Designing an antibody against a FeoA-like protein

The target was a FeoA-like domain-containing protein from Spirochaetia, part of a family associated with bacterial ferrous iron transport. The site spanned a helical surface, neighboring strands and the loops around them, mixing hydrophobic and charged side chains.

Target sequence: MPLSFAQVGETRKVLSLQGDDMLKQHLLDLGFVAGQTVQIIGNSNQGLILSIKGVRLALNRGLAHRINVA

Starting antibody Fv: VH: EVQLVESGGGLVQPGGSLRLSCATSGYTFSEHIIHWMRQAPGKGLEWVAGISPKYGYTSHNQRFMDRFTISVDKSTSTAYMQMNSLRAEDTAVYYCARVGHDLLGGSRYFTDVWGQGTLVTVSS VL: DIQMTQSPSSLSASVGDRVTITCRASQDISNRLNWYQQKPGKAPKLLIYYASSSQSGVPSRFSGSGSGTDYTLTISSLQPEDFATYYCQQREYGLRTFGQGTKVEIK

Co-folded model of the target and the binder:
């Protein structure tokens, strides 16, 4: 399912990425590789707040929608 | 001739706020991530946060995320860092830096151009 | 978090000496390691990226090597203008961690 549908407090596993090659490379560099766990921390005016590889990210809804998780 | 220029530093009391600016020129602003780093007097470098103007995401060192927020204005090619609830330990030179590109397009590996920094001093 | 350990913390050397600075990561960082030079009162300057690639305009006496967890910056013939502090930085994982720095003093 898209990461944008995950609920606060969940831990999800990355399955795949959607988008052009440039966007996919950016997401891979942030750590969104298949099998990587992601924790959903909350929502803010900056977007969905999550933790991946020890860093906090704020992703807008469109970007979060491009990350498929289990 | 790529340039980044920080401004907005100064003396502030504990609990106060400052907004730092990073004015950029000489390149296509939207195509490069901007990172903020800081260096306390006599100490090493610490990464604070980063922003992609193209994709709109931000990344944060968790230590600062509750107090520091970052943004961009694409129309002026400027990045900003709003610092709130400042503490004495936030005293540092703050740098902005651009992430470079390599031939493979995966250029998130290095910050190739840095500004000269702006000093933030937090003391009573 | 990935810990980055530089060695030595400081050194003194003469003009013309070969200087070697090492950086060890607590886990494999797949060559996503950069070297920066910082002179007093100045912003850091990128020397080496992706472990061994030289940034434009960097003198050929600077070279990077290594893989996995162990990386090295070499200055083949130290010059007076190389007085500075050198930092490694990993870019594979989250915090973009810097080493603690190596201060190079010219005798």
């Amino acid at each position: 399912m898209p990461l944008s549908f995950a609920q606060v407090g969940e831990t999800r596993k990355v399955l795949s990425l959607q988008g052009d090659d440039m966007l996919k490379q950016h997401l891979l560099d942030l750590g969104f590789v298949a099998g990587q766990t992601v924790q959903i921390i909350g929502n803010s005016n900056q977007g969905l707040i999550l933790s991946i590889k020890g860093v906090r990210l704020a992703l807008n809804r469109g970007l979060a929608h491009r990350i498929n998780v289990a | 001739e790529v340039q980044l220029v920080e401004s907005g530093g100064g003396l502030v009391q504990p609990g106060g706020s400052l907004r730092l600016s990073c004015a950029t020129s000489g390149y296509t602003f939207s195509e490069h991530i901007i990172h903020w780093m800081r260096q306390a007097p006599g100490k090493g470098l610490e990464w604070v946060a980063g922003i992609s103007p193209k994709y709109g995401y931000t990344s944060h060192n968790q230590r600062f995320m509750d107090r520091f927020t970052i943004s961009v204005d694409k129309s002026t090619s400027t990045a900003y860092m709003q610092m709130n609830s400042l503490r004495a330990e936030d005293t540092a030179v703050y740098y902005c830096a651009r992430v470079g590109h390599d031939l493979l397009g995966g250029s998130r590996y290095f910050t190739d151009v840095w500004g000269q920094g702006t000093l933030v001093t937090v003391s009573s | 978090d990935i810990q980055m350990t530089q060695s030595p913390s400081s050194l003194s050397a003469s003009v013309g000496d070969r200087v070697t600075i090492t950086c060890r990561a607590s886990q494999d960082i797949s060559n996503r390691l950069n070297w920066y030079q910082q002179k007093p009162g100045k912003a850091p300057k990128l020397l080496i990226y992706y472990a061994s690639s030289s940034q434009s305009g960097v003198p050929s006496r600077f070279s990077g090597s290594g893989s996995g967890t162990d990386y090295t910056l070499t200055i083949s013939s130290l010059q007076p203008e190389d007085f500075a502090t050198y930092y490694c930085q990993q870019r594979e994982y989250g915090l973009r961690t810097f080493g603690q720095g190596t201060k190079v003093e010219i005798k």

All structures and outcomes here were predicted by a model, and none was tested in the lab. Numbering is sequential along each chain rather than by an antibody scheme. Antibody residues are marked heavy or light, and the others belong to the target.

At the start, heavy I33, Y55 and Y57 gathered around target H26, while the backbones of heavy T58 and H60 paired with a target strand at A58 and R56. Heavy Y109 rested against target D29, and light E92 and Y93 met target K53. Each round made substitutions in the best design so far, called the parent.

1. Light R96->T, in CDR-L3, was predicted to be harmful and was dropped. The arginine had only grazed target L30, and the shorter threonine found no steady contact. The antibody shifted, gaining packing against target H26, G31 and V55 but losing the salt bridge from light E92 to target K53. Even a marginal contact position could apparently influence the pose.

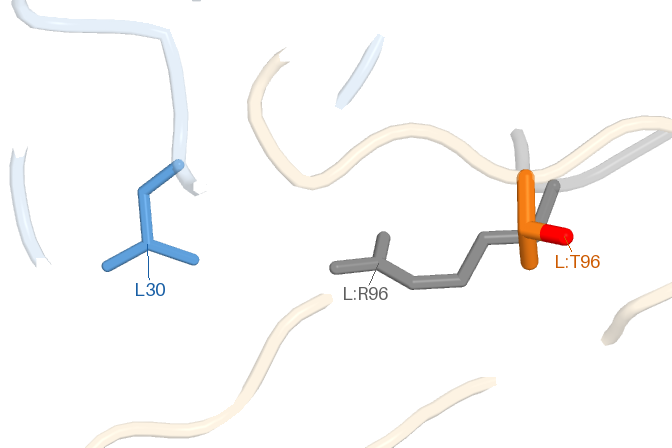
Light R96->T near target L30, with the old side chain in gray, the new one in orange and the target in blue. These views use one predicted model apiece and draw its polar contacts as dashes; the text goes by what most predictions agree on, which may be fewer bonds.

2. Heavy Y57->F + T58->V, in CDR-H2, was inferior by the score. Without its hydroxyl, heavy 57 lost the hydrogen bond to target H26, and its ring traded L30 and L59 for L23 and N60. The pose moved, and heavy 58 and H60 lost their backbone bonds to the target strand. That unpairing plausibly hurt, though either substitution could have caused it.

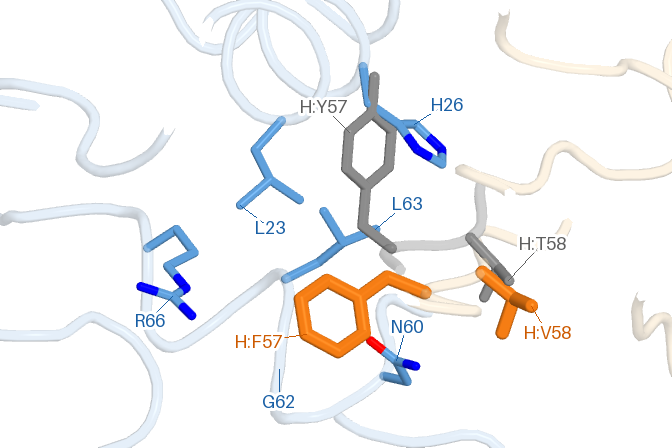
Heavy Y57->F + T58->V near target L23, H26, N60 and L63, with the old antibody laid onto the new pose.

3. Heavy Y57->H was predicted to diminish binding sharply. Tyrosine had bonded to target H26 while lying against L30, L59 and L63; with histidine, the model could not place the antibody reliably. A smaller, more polar ring probably suited that leucine patch poorly.

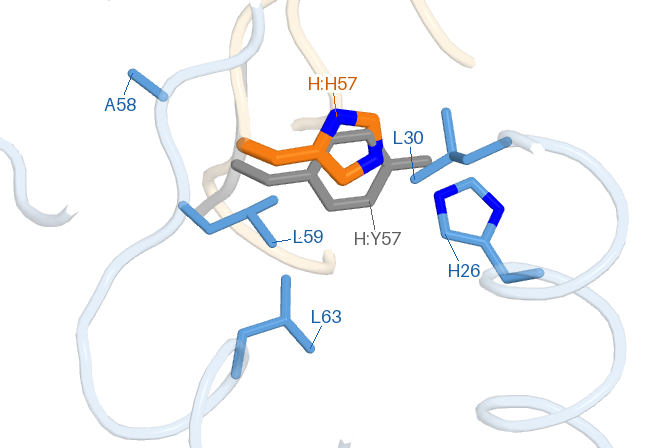
Heavy Y57->H with target H26, L30, L59 and L63.

4. Heavy G56->V made the antibody less likely to bind, by the model. This CDR-H2 position went from brushing target N60 to forming a backbone hydrogen bond with it. Elsewhere, light L95 replaced heavy W47 against target V55, and light E92 lost its salt bridge. Valine may have strained a loop that favored glycine, but the contacts gave no clear explanation.

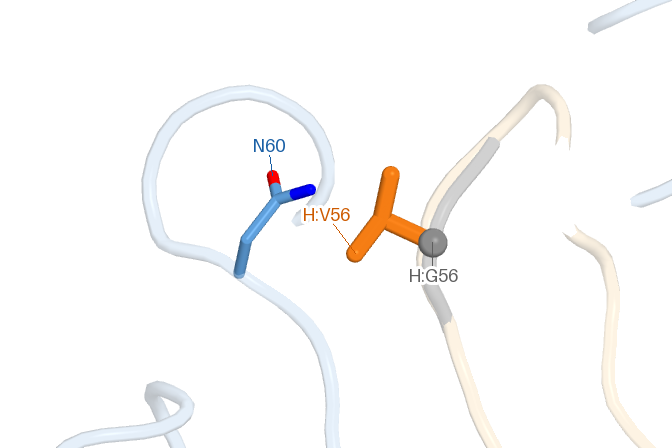
Heavy G56->V beside target N60.

5. Heavy Y57->K + R108->N was predicted to be very harmful, leaving the starting design as the parent. No dependable pose emerged. Lysine put a charge where an aromatic ring had covered leucines, a likely cost, although the CDR-H3 arginine that had skimmed target D29 was removed at the same time.

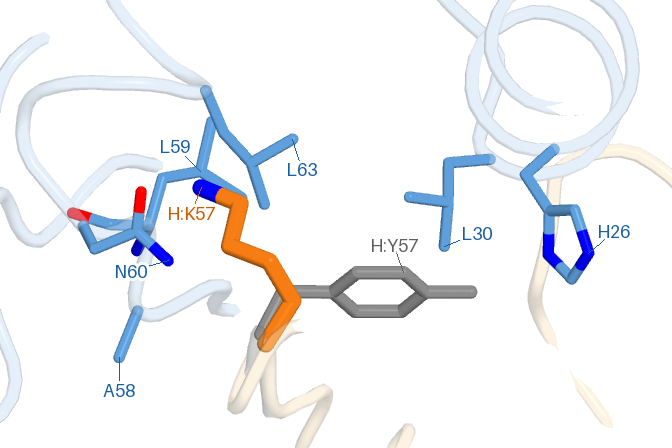
Heavy Y57->K near target H26, L30, L59 and L63, with the variant laid onto the parent's pose.

6. Light R96->K was predicted to boost binding and gave a new parent. Where arginine had grazed target L30, lysine hydrogen-bonded to the backbone of D29. Heavy Q62 also gained a backbone bond with target G54. Lysine's slim, flexible chain may have reached a spot that suited neither arginine nor threonine. The light E92 salt bridge disappeared here too, suggesting it was dispensable.

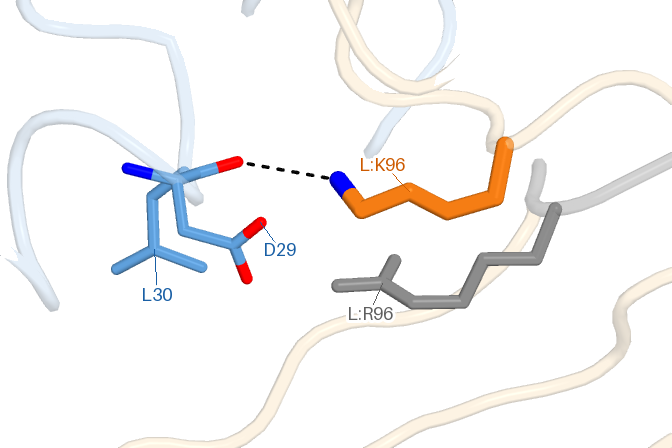
Light R96->K with target D29 and L30.

7. Heavy V99->L, in CDR-H3, was inferior to the new parent by the score. Valine had made no lasting target contact, and the larger leucine only just reached D29. That small change in contacts did not explain the setback.

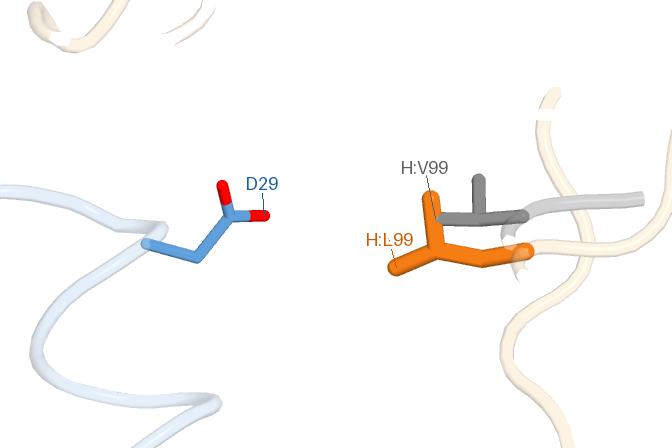
Heavy V99->L near target D29.

8. Light R91->K + G94->N, in CDR-L3, made binding far less likely, by the model. In the parent, light R91 formed a salt bridge with target D29, and light G94 sat close to target L30 and V55. The variant could not be positioned with confidence. Lysine may have lacked arginine's reach, or asparagine may have crowded the loop.

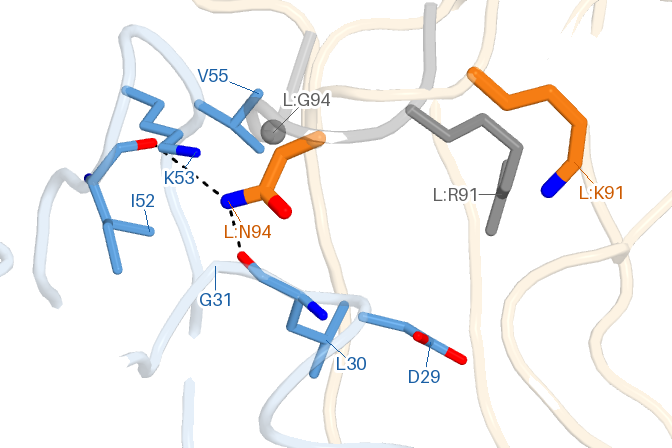
Light R91->K + G94->N with target D29, L30, G31 and V55.

9. Heavy H101->Y + Y109->T, in CDR-H3, was predicted to be helpful, and both were carried forward. Heavy 101 left target M22 to pack against and hydrogen-bond with H26. Heavy 109 gave up bonds to the backbone of target Q25 and H26 for a hydrogen bond to D29. Nearby, heavy G106 and S107 picked up target Q25 and L28, respectively. Together, the substitutions seemed to seat the loop better along the helix.

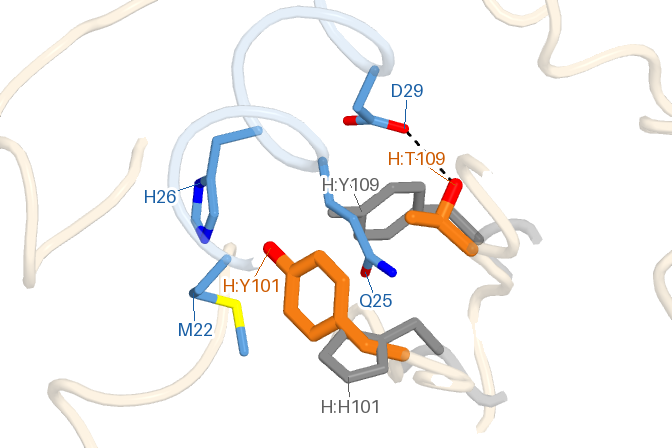
Heavy H101->Y + Y109->T with target M22, Q25, H26 and D29.

10. Heavy Y55->H, in CDR-H2, was far inferior by the score. Histidine kept target L23 and found a hydrogen bond to D20, but lost the packing against H26 and L63 and the backbone bond to N60. As the pose shifted, heavy Y57 also let go of target H26. The larger ring probably helped hold its neighbor in place.

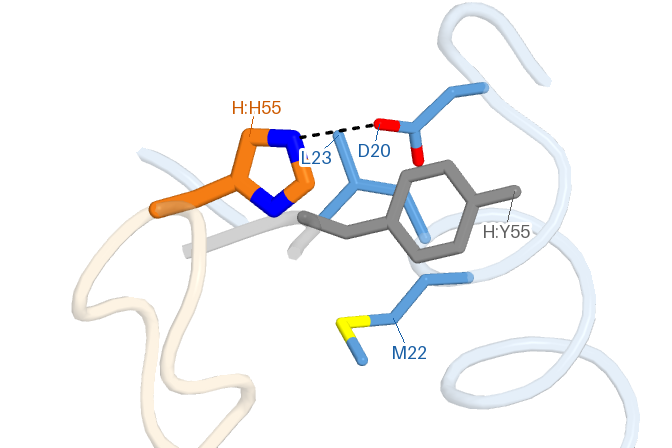
Heavy Y55->H near target D20, M22 and L23, with the old antibody laid onto the new pose.

11. Heavy I33->S, in CDR-H1, was predicted to diminish binding greatly. Isoleucine had pressed against target H26, whereas the small, polar serine held no stable contact. The antibody moved, and the CDR-H3 contacts gained with target Q25, L28 and D29 were lost. Hydrophobic bulk here apparently supported the wider interface.

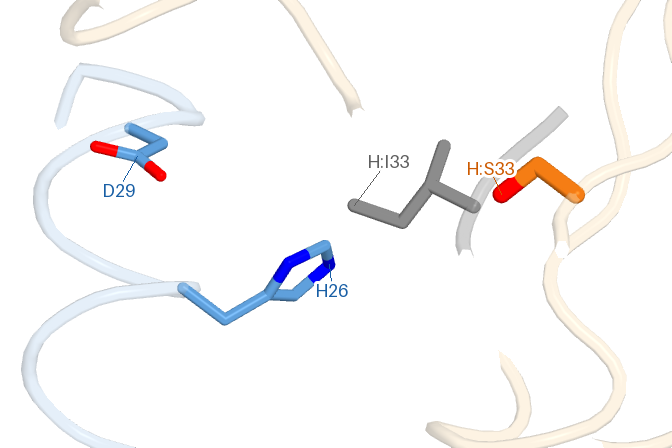
Heavy I33->S with target H26 and D29.

12. Heavy Y101->F + S107->G was superior by the score and became the parent. Phenylalanine gave up the hydrogen bond to target H26 but nestled against M22, Q25 and H26, while glycine loosened the contact with L28. Broader ring packing or a more flexible CDR-H3 may have outweighed those losses; neither substitution was tried alone.

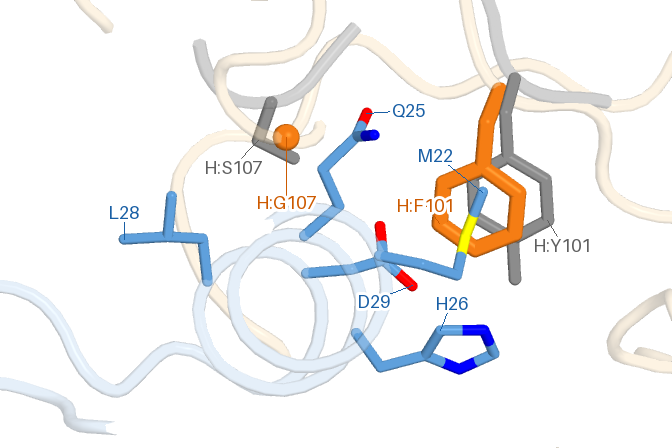
Heavy Y101->F + S107->G with target M22, Q25, H26 and L28.

13. Heavy S52->G + T109->D was predicted to be strongly harmful. Heavy 52 lost its faint touch on target H26, and heavy 109 lost both its packing and its hydrogen bond with target D29. The pose changed, and heavy Q62 came away from target S51 and G54. Repulsion between the aspartates was a plausible cause, though glycine may also have loosened CDR-H2.

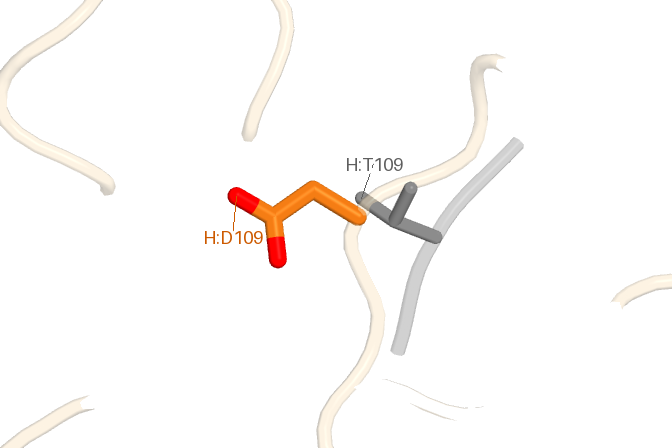
Heavy T109->D, with the old antibody laid onto the new pose and no target residue close enough to draw.

14. Heavy S59->Y + T109->K left the antibody much less likely to bind, by the model. The local contacts did not show why: tyrosine packed against target L30, V55 and L57, which serine had merely brushed, and lysine replaced threonine's hydrogen bond to D29 with a salt bridge. However, heavy Q62 again lost target S51 and G54, so the added bulk may have disturbed the fit elsewhere.

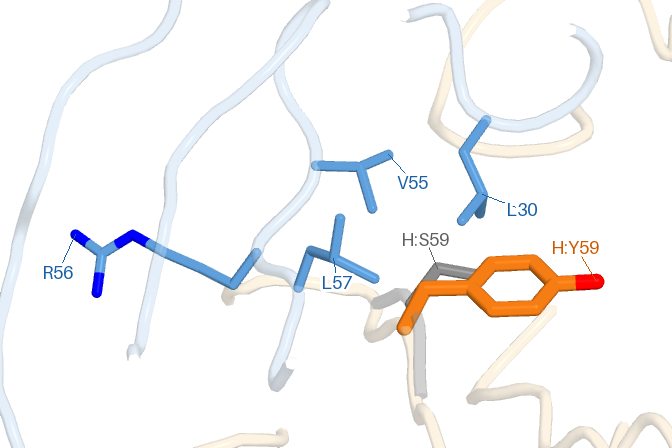
Heavy S59->Y with target L30, V55, R56 and L57.

15. Heavy F101->E + light G94->S was predicted to diminish binding severely, and the parent stood. The model found no trustworthy pose. Glutamate replaced the ring lying against target M22, Q25 and H26 with a negative charge near an already acidic helix. Serine may also have crowded the spot where glycine approached target D29, L30, G31 and V55.

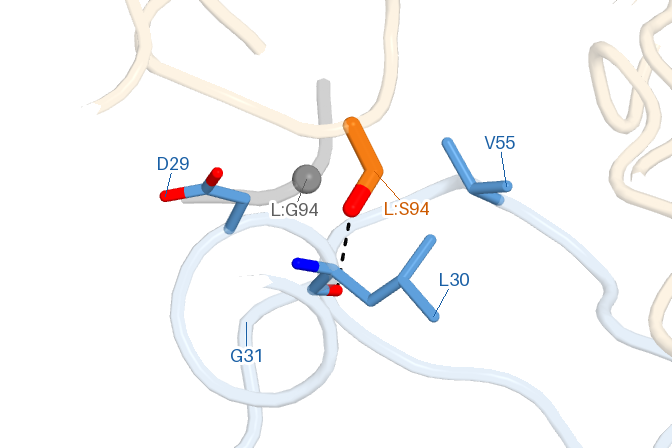
Light G94->S with target D29, L30, G31 and V55.

The best design came from round 12 and carried light R96->K + heavy H101->F + heavy S107->G + heavy Y109->T. It was far superior to the start by the score, and its interface was predicted with confidence.

Final sequence: VH: EVQLVESGGGLVQPGGSLRLSCATSGYTFSEHIIHWMRQAPGKGLEWVAGISPKYGYTSHNQRFMDRFTISVDKSTSTAYMQMNSLRAEDTAVYYCARVGFDLLGGGRTFTDVWGQGTLVTVSS VL: DIQMTQSPSSLSASVGDRVTITCRASQDISNRLNWYQQKPGKAPKLLIYYASSSQSGVPSRFSGSGSGTDYTLTISSLQPEDFATYYCQQREYGLKTFGQGTKVEIK

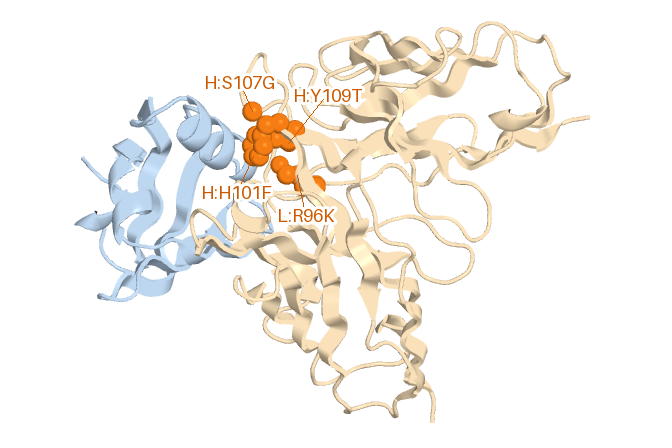
The final complex, with the target in pale blue, the antibody in pale orange and side chains that differ from the start as orange spheres.

Against this target, the predictions favored hydrophobic and aromatic side chains around H26 and the nearby leucines: isoleucine at heavy 33, tyrosines at heavy 55 and 57, and phenylalanine at heavy 101, accompanied by glycine at heavy 107. Target D29 was best served by arginine at light 91, lysine at light 96 and a small hydrogen-bond donor, threonine, at heavy 109. The preferred pose also kept backbone bonds from heavy T58, H60 and Q62 to target A58, R56 and G54, with heavy W47 and light L95 covering target V55.

The predictions argued against smaller, more polar residues at heavy 33, 55 and 57, threonine at light 96, and extra bulk at heavy 56 or 99. With less certainty, since these came only in pairs, they also disfavored a charge at heavy 101 or 109, a large ring at heavy 59, and replacing light G94. Above all, they favored keeping the helix packing and strand pairing intact together, even over gaining a new hydrogen bond or salt bridge.